# A helical minibinder against cytochrome c

The surface covered by this 64-residue binder lay across helices and loops of a cytochrome c from Geoanaerobacter pelophilus. It offered a hydrophobic patch, including a tryptophan and a phenylalanine, bordered by lysines and an arginine. Nothing was measured in a laboratory: every structure and outcome here was computed.

Target sequence: MLNNATIGTAADTVSIERGKVLFESTKLGKSGKSCATCHPGGKKLEWAGTFDDEKLEEITNRCIQKALQGQPLKEGSDDLKSLTMYLKTFAGPN

Starting binder: NELEELFPGASAFLVEMAKELVKMIPETRREIRTSSDREERRRLRRKLRRLIRTLREILREMRQ

Computed backbone of the complex, before any changes:
């Protein structure tokens, strides 16, 4: 039996796993590409940790719009937070 | 803008990070000048060095 923690947590939580799904998704925009298409293995993301969370979210949304031809993810959403959390896993210590 | 014109094949993520760093560096210099707290100035100077290094590295990567 599914309980609230299982359903709600998986669907309504910020997580690295949720971020990875978005990073690999070709559905963020119209380009047919994903973040992983341009950043295989996290290449060129080494500096993501330089920015606080708000700035990284803004940068990420600009890239969704410009590189993937997509709409920005909602400010403060679990999707945007999860995606930026995943991006930071490729960064070194800052 | 000028960064995109100078580096026409560069990743959009690199360009956007560089744009933000170009804004943050003078802001951080201003914060250092106006801070009266020695510990805050020390932290801000470390931040400034990191921002400058990061910008330099990103610009180098964009040239490829």
């Amino acid at each position: 039996m599914l309980n609230n923690a299982t359903i709600g947590t998986a669907a309504d939580t910020v997580s690295i796993e949720r971020g990875k799904v978005l990073f690999e998704s070709t559905k963020l925009g119209k380009s047919g590409k994903s973040c992983a298409t341009c950043h295989p293995g996290g290449k060129k993301l080494e500096w993501a940790g330089t920015f606080d969370d708000e700035k990284l979210e803004e940068i990420t949304n600009r890239c969704i719009q410009k590189a993937l031809q997509g709409q920005p993810l909602k400010e403060g959403s679990d999707d945007l937070k999860s995606l930026t959390m995943y991006l930071k896993t490729f960064a070194g210590p800052n | 803008n000028e960064l995109e014109e100078l580096f026409p094949g560069a990743s959009a993520f690199l360009v956007e990070m560089a744009k933000e760093l170009v804004k943050m560096i003078p802001e951080t210099r201003r914060e250092i000048r106006t801070s009266s707290d020695r510990e805050e100035r020390r932290r801000l100077r470390r931040k400034l060095r990191r921002l400058i290094r990061t910008l330099r590295e990103i610009l180098r990567e964009m040239r490829q």

The binder's second helix laid Phe13, Leu14, Met17, Leu21 and Met24 over the patch, while its third helix flanked the target's Trp47. Each round tested one mutation against the reference, meaning the best design up to that point.

## 1. Methionine 17 to tryptophan

With methionine 17 changed to tryptophan, predicted affinity fell far below that of the starting design. The methionine had rested against the target's Trp47, Phe51 and Ile59, whereas the variant could not be placed reliably. A rigid double ring was probably too bulky for a space that suited a flexible chain.

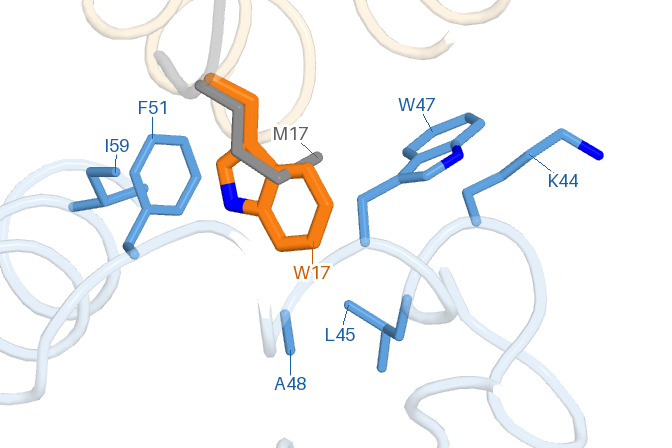
Methionine 17 to tryptophan near the target's Trp47, Phe51 and Ile59, with the old side chain gray, the new one orange and target residues blue. Throughout, dashed lines are the polar contacts of just the one model drawn; a bond that most other predictions lack is treated as absent in the text.

## 2. Alanine 12 to valine

In the presence of valine in place of alanine 12, predicted binding appeared essentially unaffected. In the second helix, alanine had only grazed the target's Cys63 and Ala67; valine settled against Cys63 and Lys66. The binder's Glu16 lost its own contact with Cys63, perhaps cancelling the gain, and the mutation was not kept.

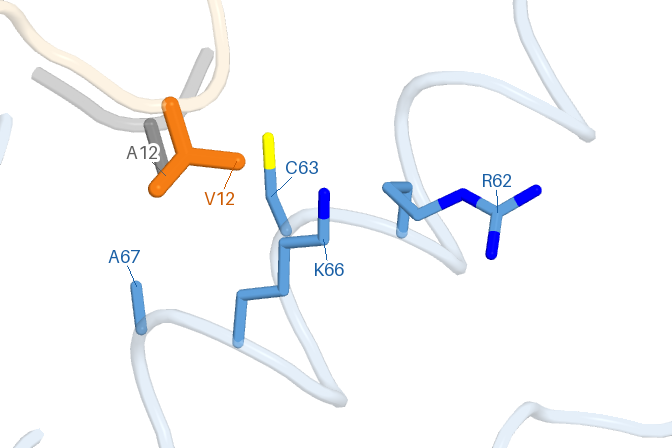
Alanine 12 to valine beside the target's Cys63, Lys66 and Ala67.

## 3. Glutamate 57 to tyrosine

Carrying glutamate 57 to tyrosine, the binder was impaired in modelled binding. This third-helix glutamate had both touched and hydrogen-bonded to the target's Trp47. Tyrosine kept only the packing, and the binder's Phe13 lost contact with the target's Leu56. The large ring may have disturbed how the binder sat.

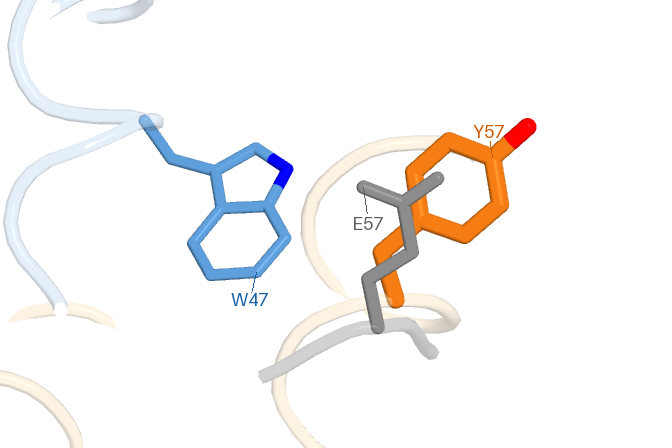
Glutamate 57 to tyrosine beside the target's Trp47.

## 4. Glutamate 16 to aspartate

Glutamate 16 to aspartate was modelled next, and it appeared to weaken binding. From the second helix, glutamate had lain along the target's Arg62, Cys63 and Lys66, forming salt bridges with both basic residues. Aspartate retained only the bridge to Lys66. Being one carbon shorter, it apparently had the charge without the reach.

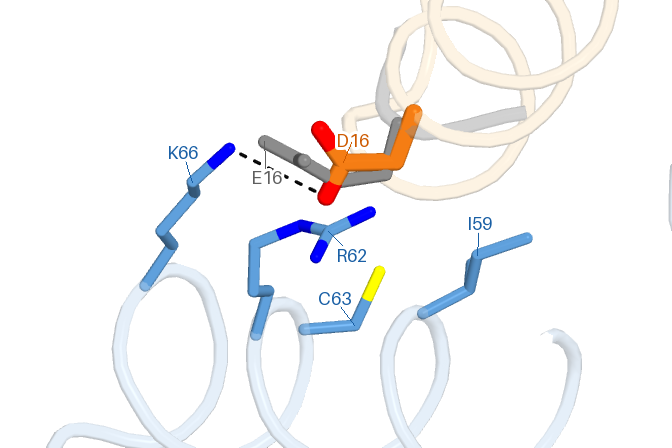
Glutamate 16 to aspartate near the target's Arg62, Cys63 and Lys66.

## 5. Glutamate 16 to tryptophan

Carrying glutamate 16 to tryptophan, the computed complex appeared much less stable than the reference. No dependable binding arrangement emerged. Tryptophan removed the charge that had paired with the target's Arg62 and Lys66 and added considerable bulk, and either change could have contributed.

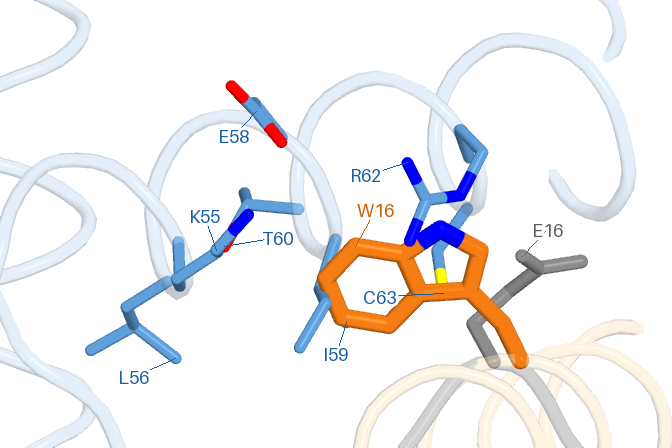
Glutamate 16 to tryptophan, laid onto the earlier design's pose, near the target's Ile59, Arg62 and Cys63.

## 6. Leucine 21 to phenylalanine

If leucine 21 were changed to phenylalanine, binding would, by prediction, be severely compromised. Leucine had leaned on the target's Phe51 from the second helix, but the variant's position on the target was uncertain. Two aromatic rings can pair well, yet this site may have lacked room for the second.

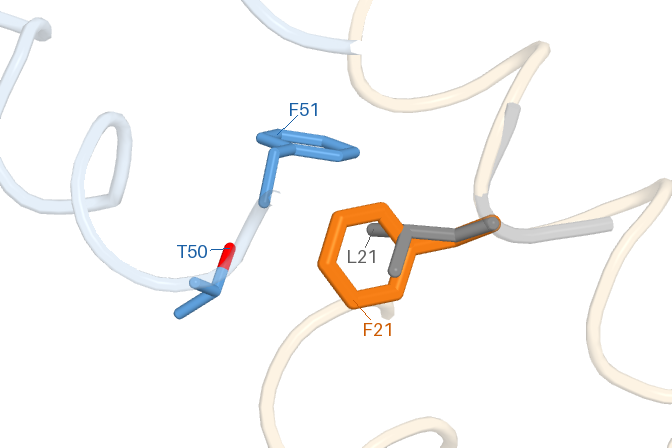
Leucine 21 to phenylalanine beside the target's Thr50 and Phe51.

## 7. Leucine 51 to tyrosine

With the binder's leucine 51 changed to tyrosine, predicted affinity improved over the reference. This third-helix leucine had scarcely reached the target's Thr50, whereas tyrosine lay against both Thr50 and Phe51. The binder's Arg50 also gained a hydrogen bond to the backbone of the target's Thr50, and its Met24 reached the target's Lys55, although its Glu16 left Cys63. The ring plausibly filled unused space at the edge of the patch. This variant became the reference.

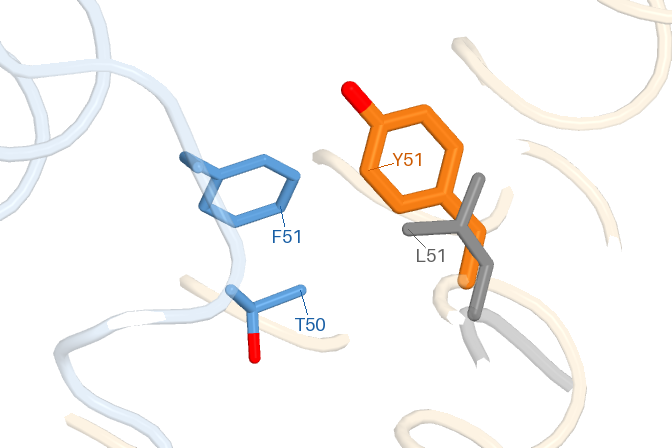
The binder's leucine 51 to tyrosine beside the target's Thr50 and Phe51.

## 8. Alanine 12 to valine, alongside Tyr51

In the presence of alanine 12 to valine, now on the Tyr51 background, predicted binding appeared enhanced. Valine turned alanine's glancing contacts into packing on the target's Cys63, Lys66 and Ala67, although the binder's Phe13 and Met24 lost the target's Leu56 and Lys55, respectively.

Unlike in round 2, valine engaged Ala67, and the binder's Glu16 had no Cys63 contact left to lose. Either difference might explain why the same mutation fared differently. Val12 was carried forward with Tyr51.

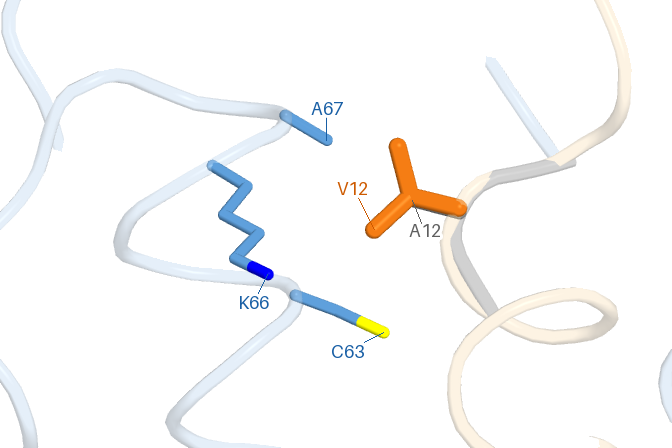
Alanine 12 to valine against the target's Cys63, Lys66 and Ala67.

## 9. Methionine 17 to arginine

Carrying methionine 17 to arginine, the binder was greatly impaired in modelled binding. Methionine had been nestled against the target's Trp47, Thr50 and Phe51; with arginine, no trustworthy complex was obtained. Arginine is flexible too, but burying its large charged tip in a mostly nonpolar site was probably costly.

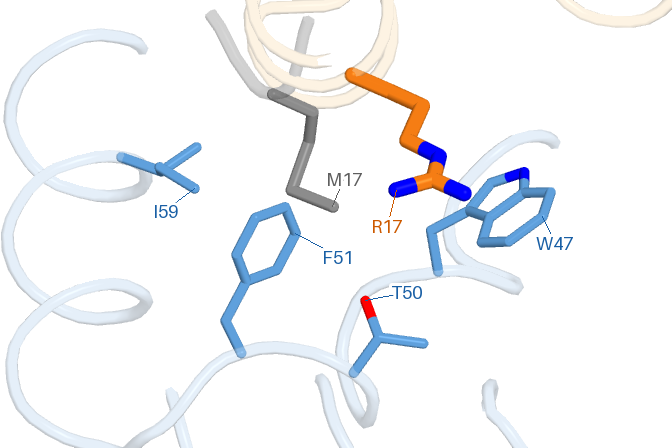
Methionine 17 to arginine near the target's Trp47, Thr50, Phe51 and Ile59.

## 10. Glutamate 57 to aspartate

Glutamate 57 to aspartate, when modelled, appeared to leave binding about the same, and it was not adopted. Aspartate still touched the target's Trp47 but gave up the hydrogen bond. That bond therefore seemed dispensable, suggesting that tyrosine's decline in round 3 owed more to its bulk or lack of charge.

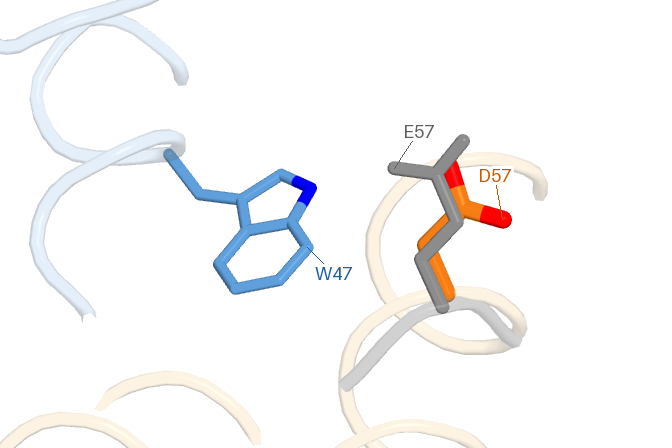
Glutamate 57 to aspartate beside the target's Trp47.

## 11. Methionine 17 to isoleucine

Carrying methionine 17 to isoleucine, the computed complex appeared less stable than the reference. Isoleucine kept the target's Trp47 and Phe51 and exchanged Thr50 for Ile59. Elsewhere, the binder's Phe13 regained the target's Leu56, while its Arg50 lost the target's Asn94. These trades did not clearly explain the decline, though a branched chain may have fitted less comfortably than methionine's slender one.

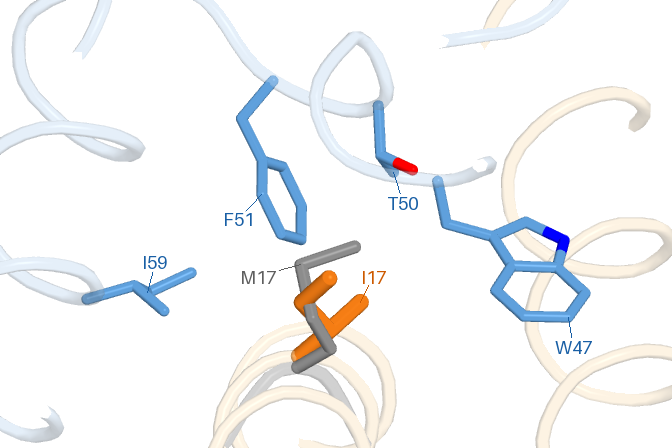
Methionine 17 to isoleucine among the target's Trp47, Thr50, Phe51 and Ile59.

## 12. Arginine 53 to glutamate

If arginine 53 were changed to glutamate, predicted binding would be largely untouched. This third-helix arginine had only brushed the target's Asn94, and glutamate made no lasting contact. The position was presumably too peripheral for a charge reversal to matter, and the reference stood.

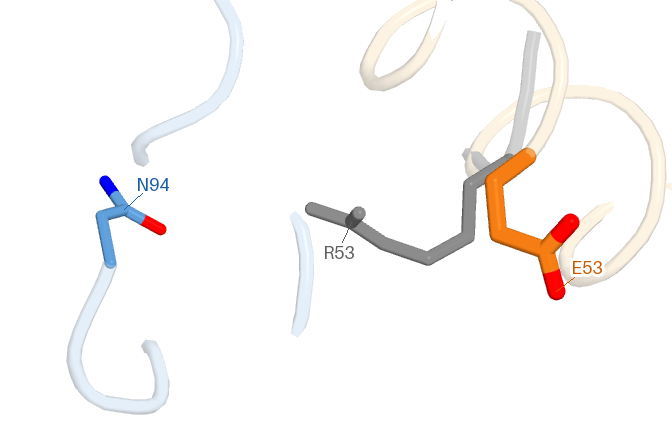
Arginine 53 to glutamate near the target's Asn94.

## 13. Valine 12 to glutamate

With valine 12 changed to glutamate, predicted affinity declined relative to the reference. Glutamate still packed on the target's Cys63 and Lys66 and formed a salt bridge with the latter, but it lost Ala67. The binder's Phe13 regained the target's Leu56, while its Glu4 lost a bridge to Lys66. The new ion pair thus seemed merely to replace an old one, at the expense of nonpolar packing.

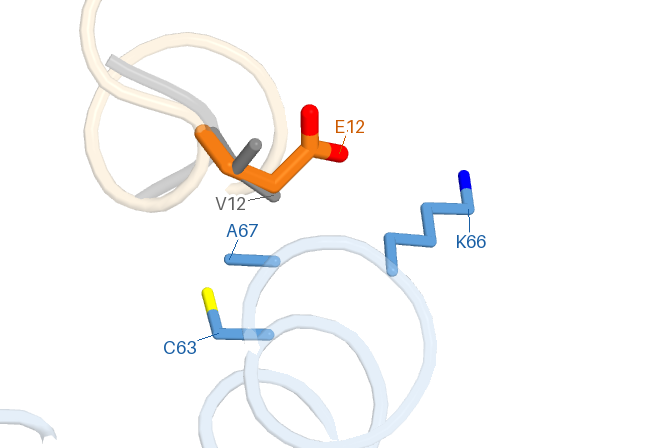
Valine 12 to glutamate beside the target's Cys63, Lys66 and Ala67.

## 14. Glutamate 16 to glutamine

In the presence of glutamate 16 to glutamine, predicted binding appeared diminished. Glutamine lay against the target's Arg62 and Lys66 but, being neutral, formed neither of glutamate's salt bridges. The binder's Glu4 also lost its bridge to Lys66, and contacts shifted around its Phe13, Met17 and Thr54. Since the two side chains are nearly the same size, the missing charge was the likeliest cause.

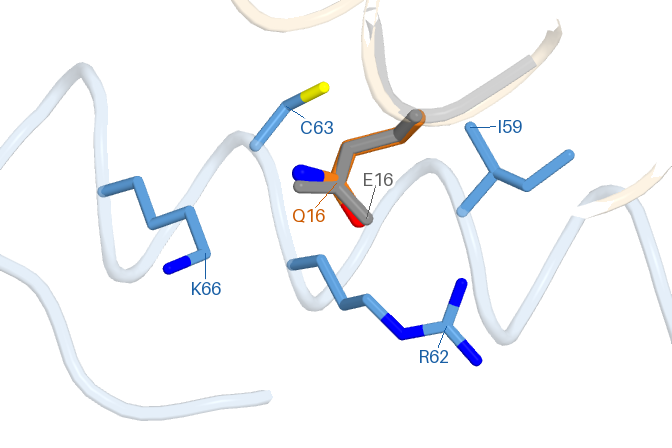
Glutamate 16 to glutamine near the target's Arg62 and Lys66.

## 15. Serine 11 to aspartate

Carrying serine 11 to aspartate, the binder was improved in modelled binding. In the loop before the second helix, serine had made only marginal contact with the target's His39 and Lys44. Aspartate rested against Lys44. No salt bridge was evident, but a negative charge near the lysine may have added to the benefit of closer contact. Asp11 joined Val12 and Tyr51 in the reference.

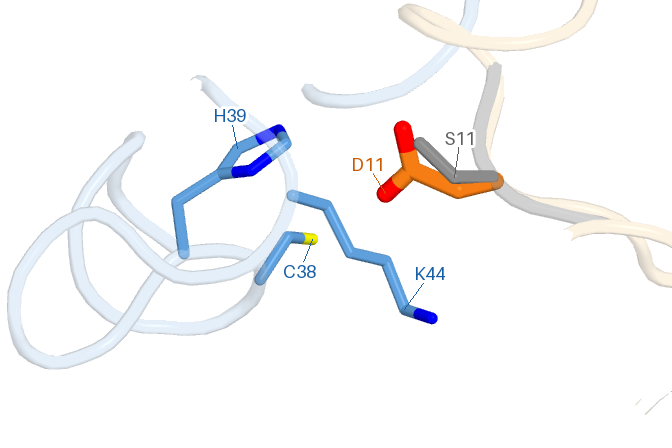
Serine 11 to aspartate near the target's His39 and Lys44.

## 16. Glutamate 16 to asparagine

Glutamate 16 to asparagine was modelled, and it appeared to impair binding. Asparagine touched the target's Cys63 but abandoned Arg62 and both salt bridges. Contacts gained by the binder's Thr54 and Glu61 evidently did not compensate, and its Met17 lost the target's Thr50. Short and neutral, asparagine seemed to combine the shortcomings of aspartate and glutamine.

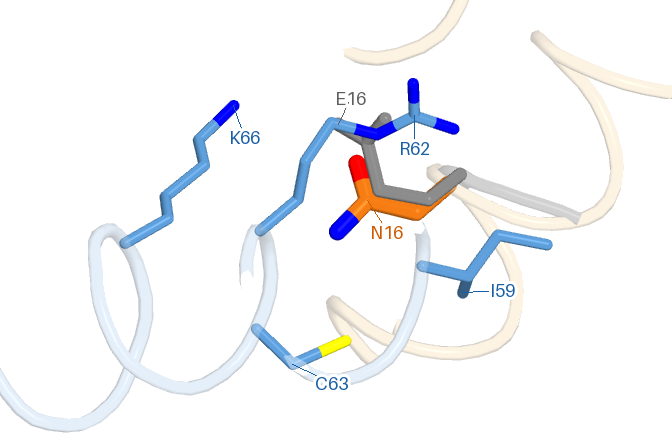
Glutamate 16 to asparagine near the target's Arg62, Cys63 and Lys66.

## 17. Valine 12 to proline

Carrying valine 12 to proline, the computed complex appeared far less stable than the reference. Proline kept the target's Ala67 but lost Cys63 and Lys66, and contacts shifted around the binder's Phe13 and Met17. Besides covering less of the site, proline constrains the backbone and may have distorted the start of the second helix.

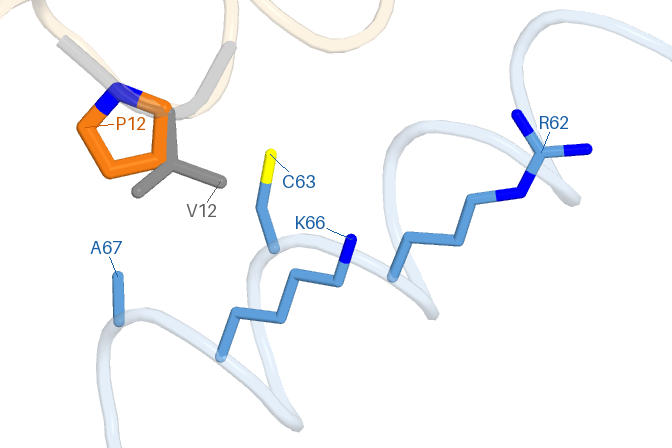
Valine 12 to proline near the target's Cys63, Lys66 and Ala67.

## What this target asked of a binder

The best design came from round 15 and combined leucine 51 to tyrosine, alanine 12 to valine and serine 11 to aspartate. Its interface was modelled with confidence, and its predicted binding was far better than at the start.

Final binder: NELEELFPGADVFLVEMAKELVKMIPETRREIRTSSDREERRRLRRKLRRYIRTLREILREMRQ

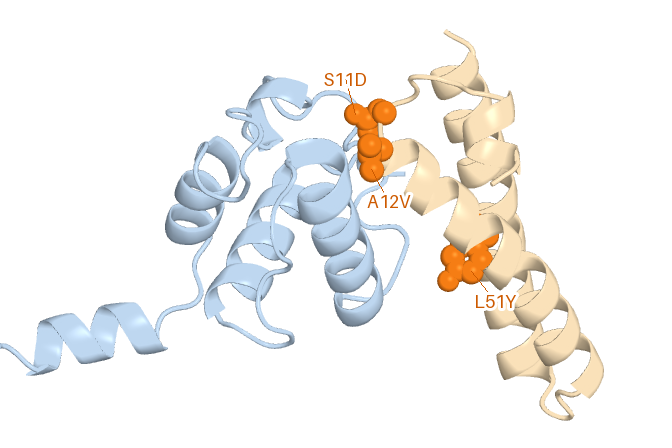
The whole final complex, with the target pale blue, the binder pale orange and the side chains that differ from the start as orange spheres.

The predictions favored a closely fitted nonpolar center. Flexible Met17 and aliphatic Leu21 suited the patch formed by the target's Trp47 and Phe51. The binder's Phe13, Leu14, Met24, Thr54 and Ile58 supplied further packing, and its Glu20 and Glu61 paired with the target's Lys55 and Lys44, though none of these was varied. At binder position 16, glutamate was preferred, apparently for having both the charge and the length to join the target's Arg62 and Lys66.

The predicted gains all came where contact had been faint: an aromatic ring at binder position 51, a small branched hydrophobe at 12 once that ring was present, and a short acid at 11. Either acid served at 57, and position 53 tolerated a charge reversal. The predictions disfavored aromatic replacements at binder positions 16, 17, 21 and 57, arginine or isoleucine at 17, shorter or neutral side chains at 16, and glutamate or proline at 12.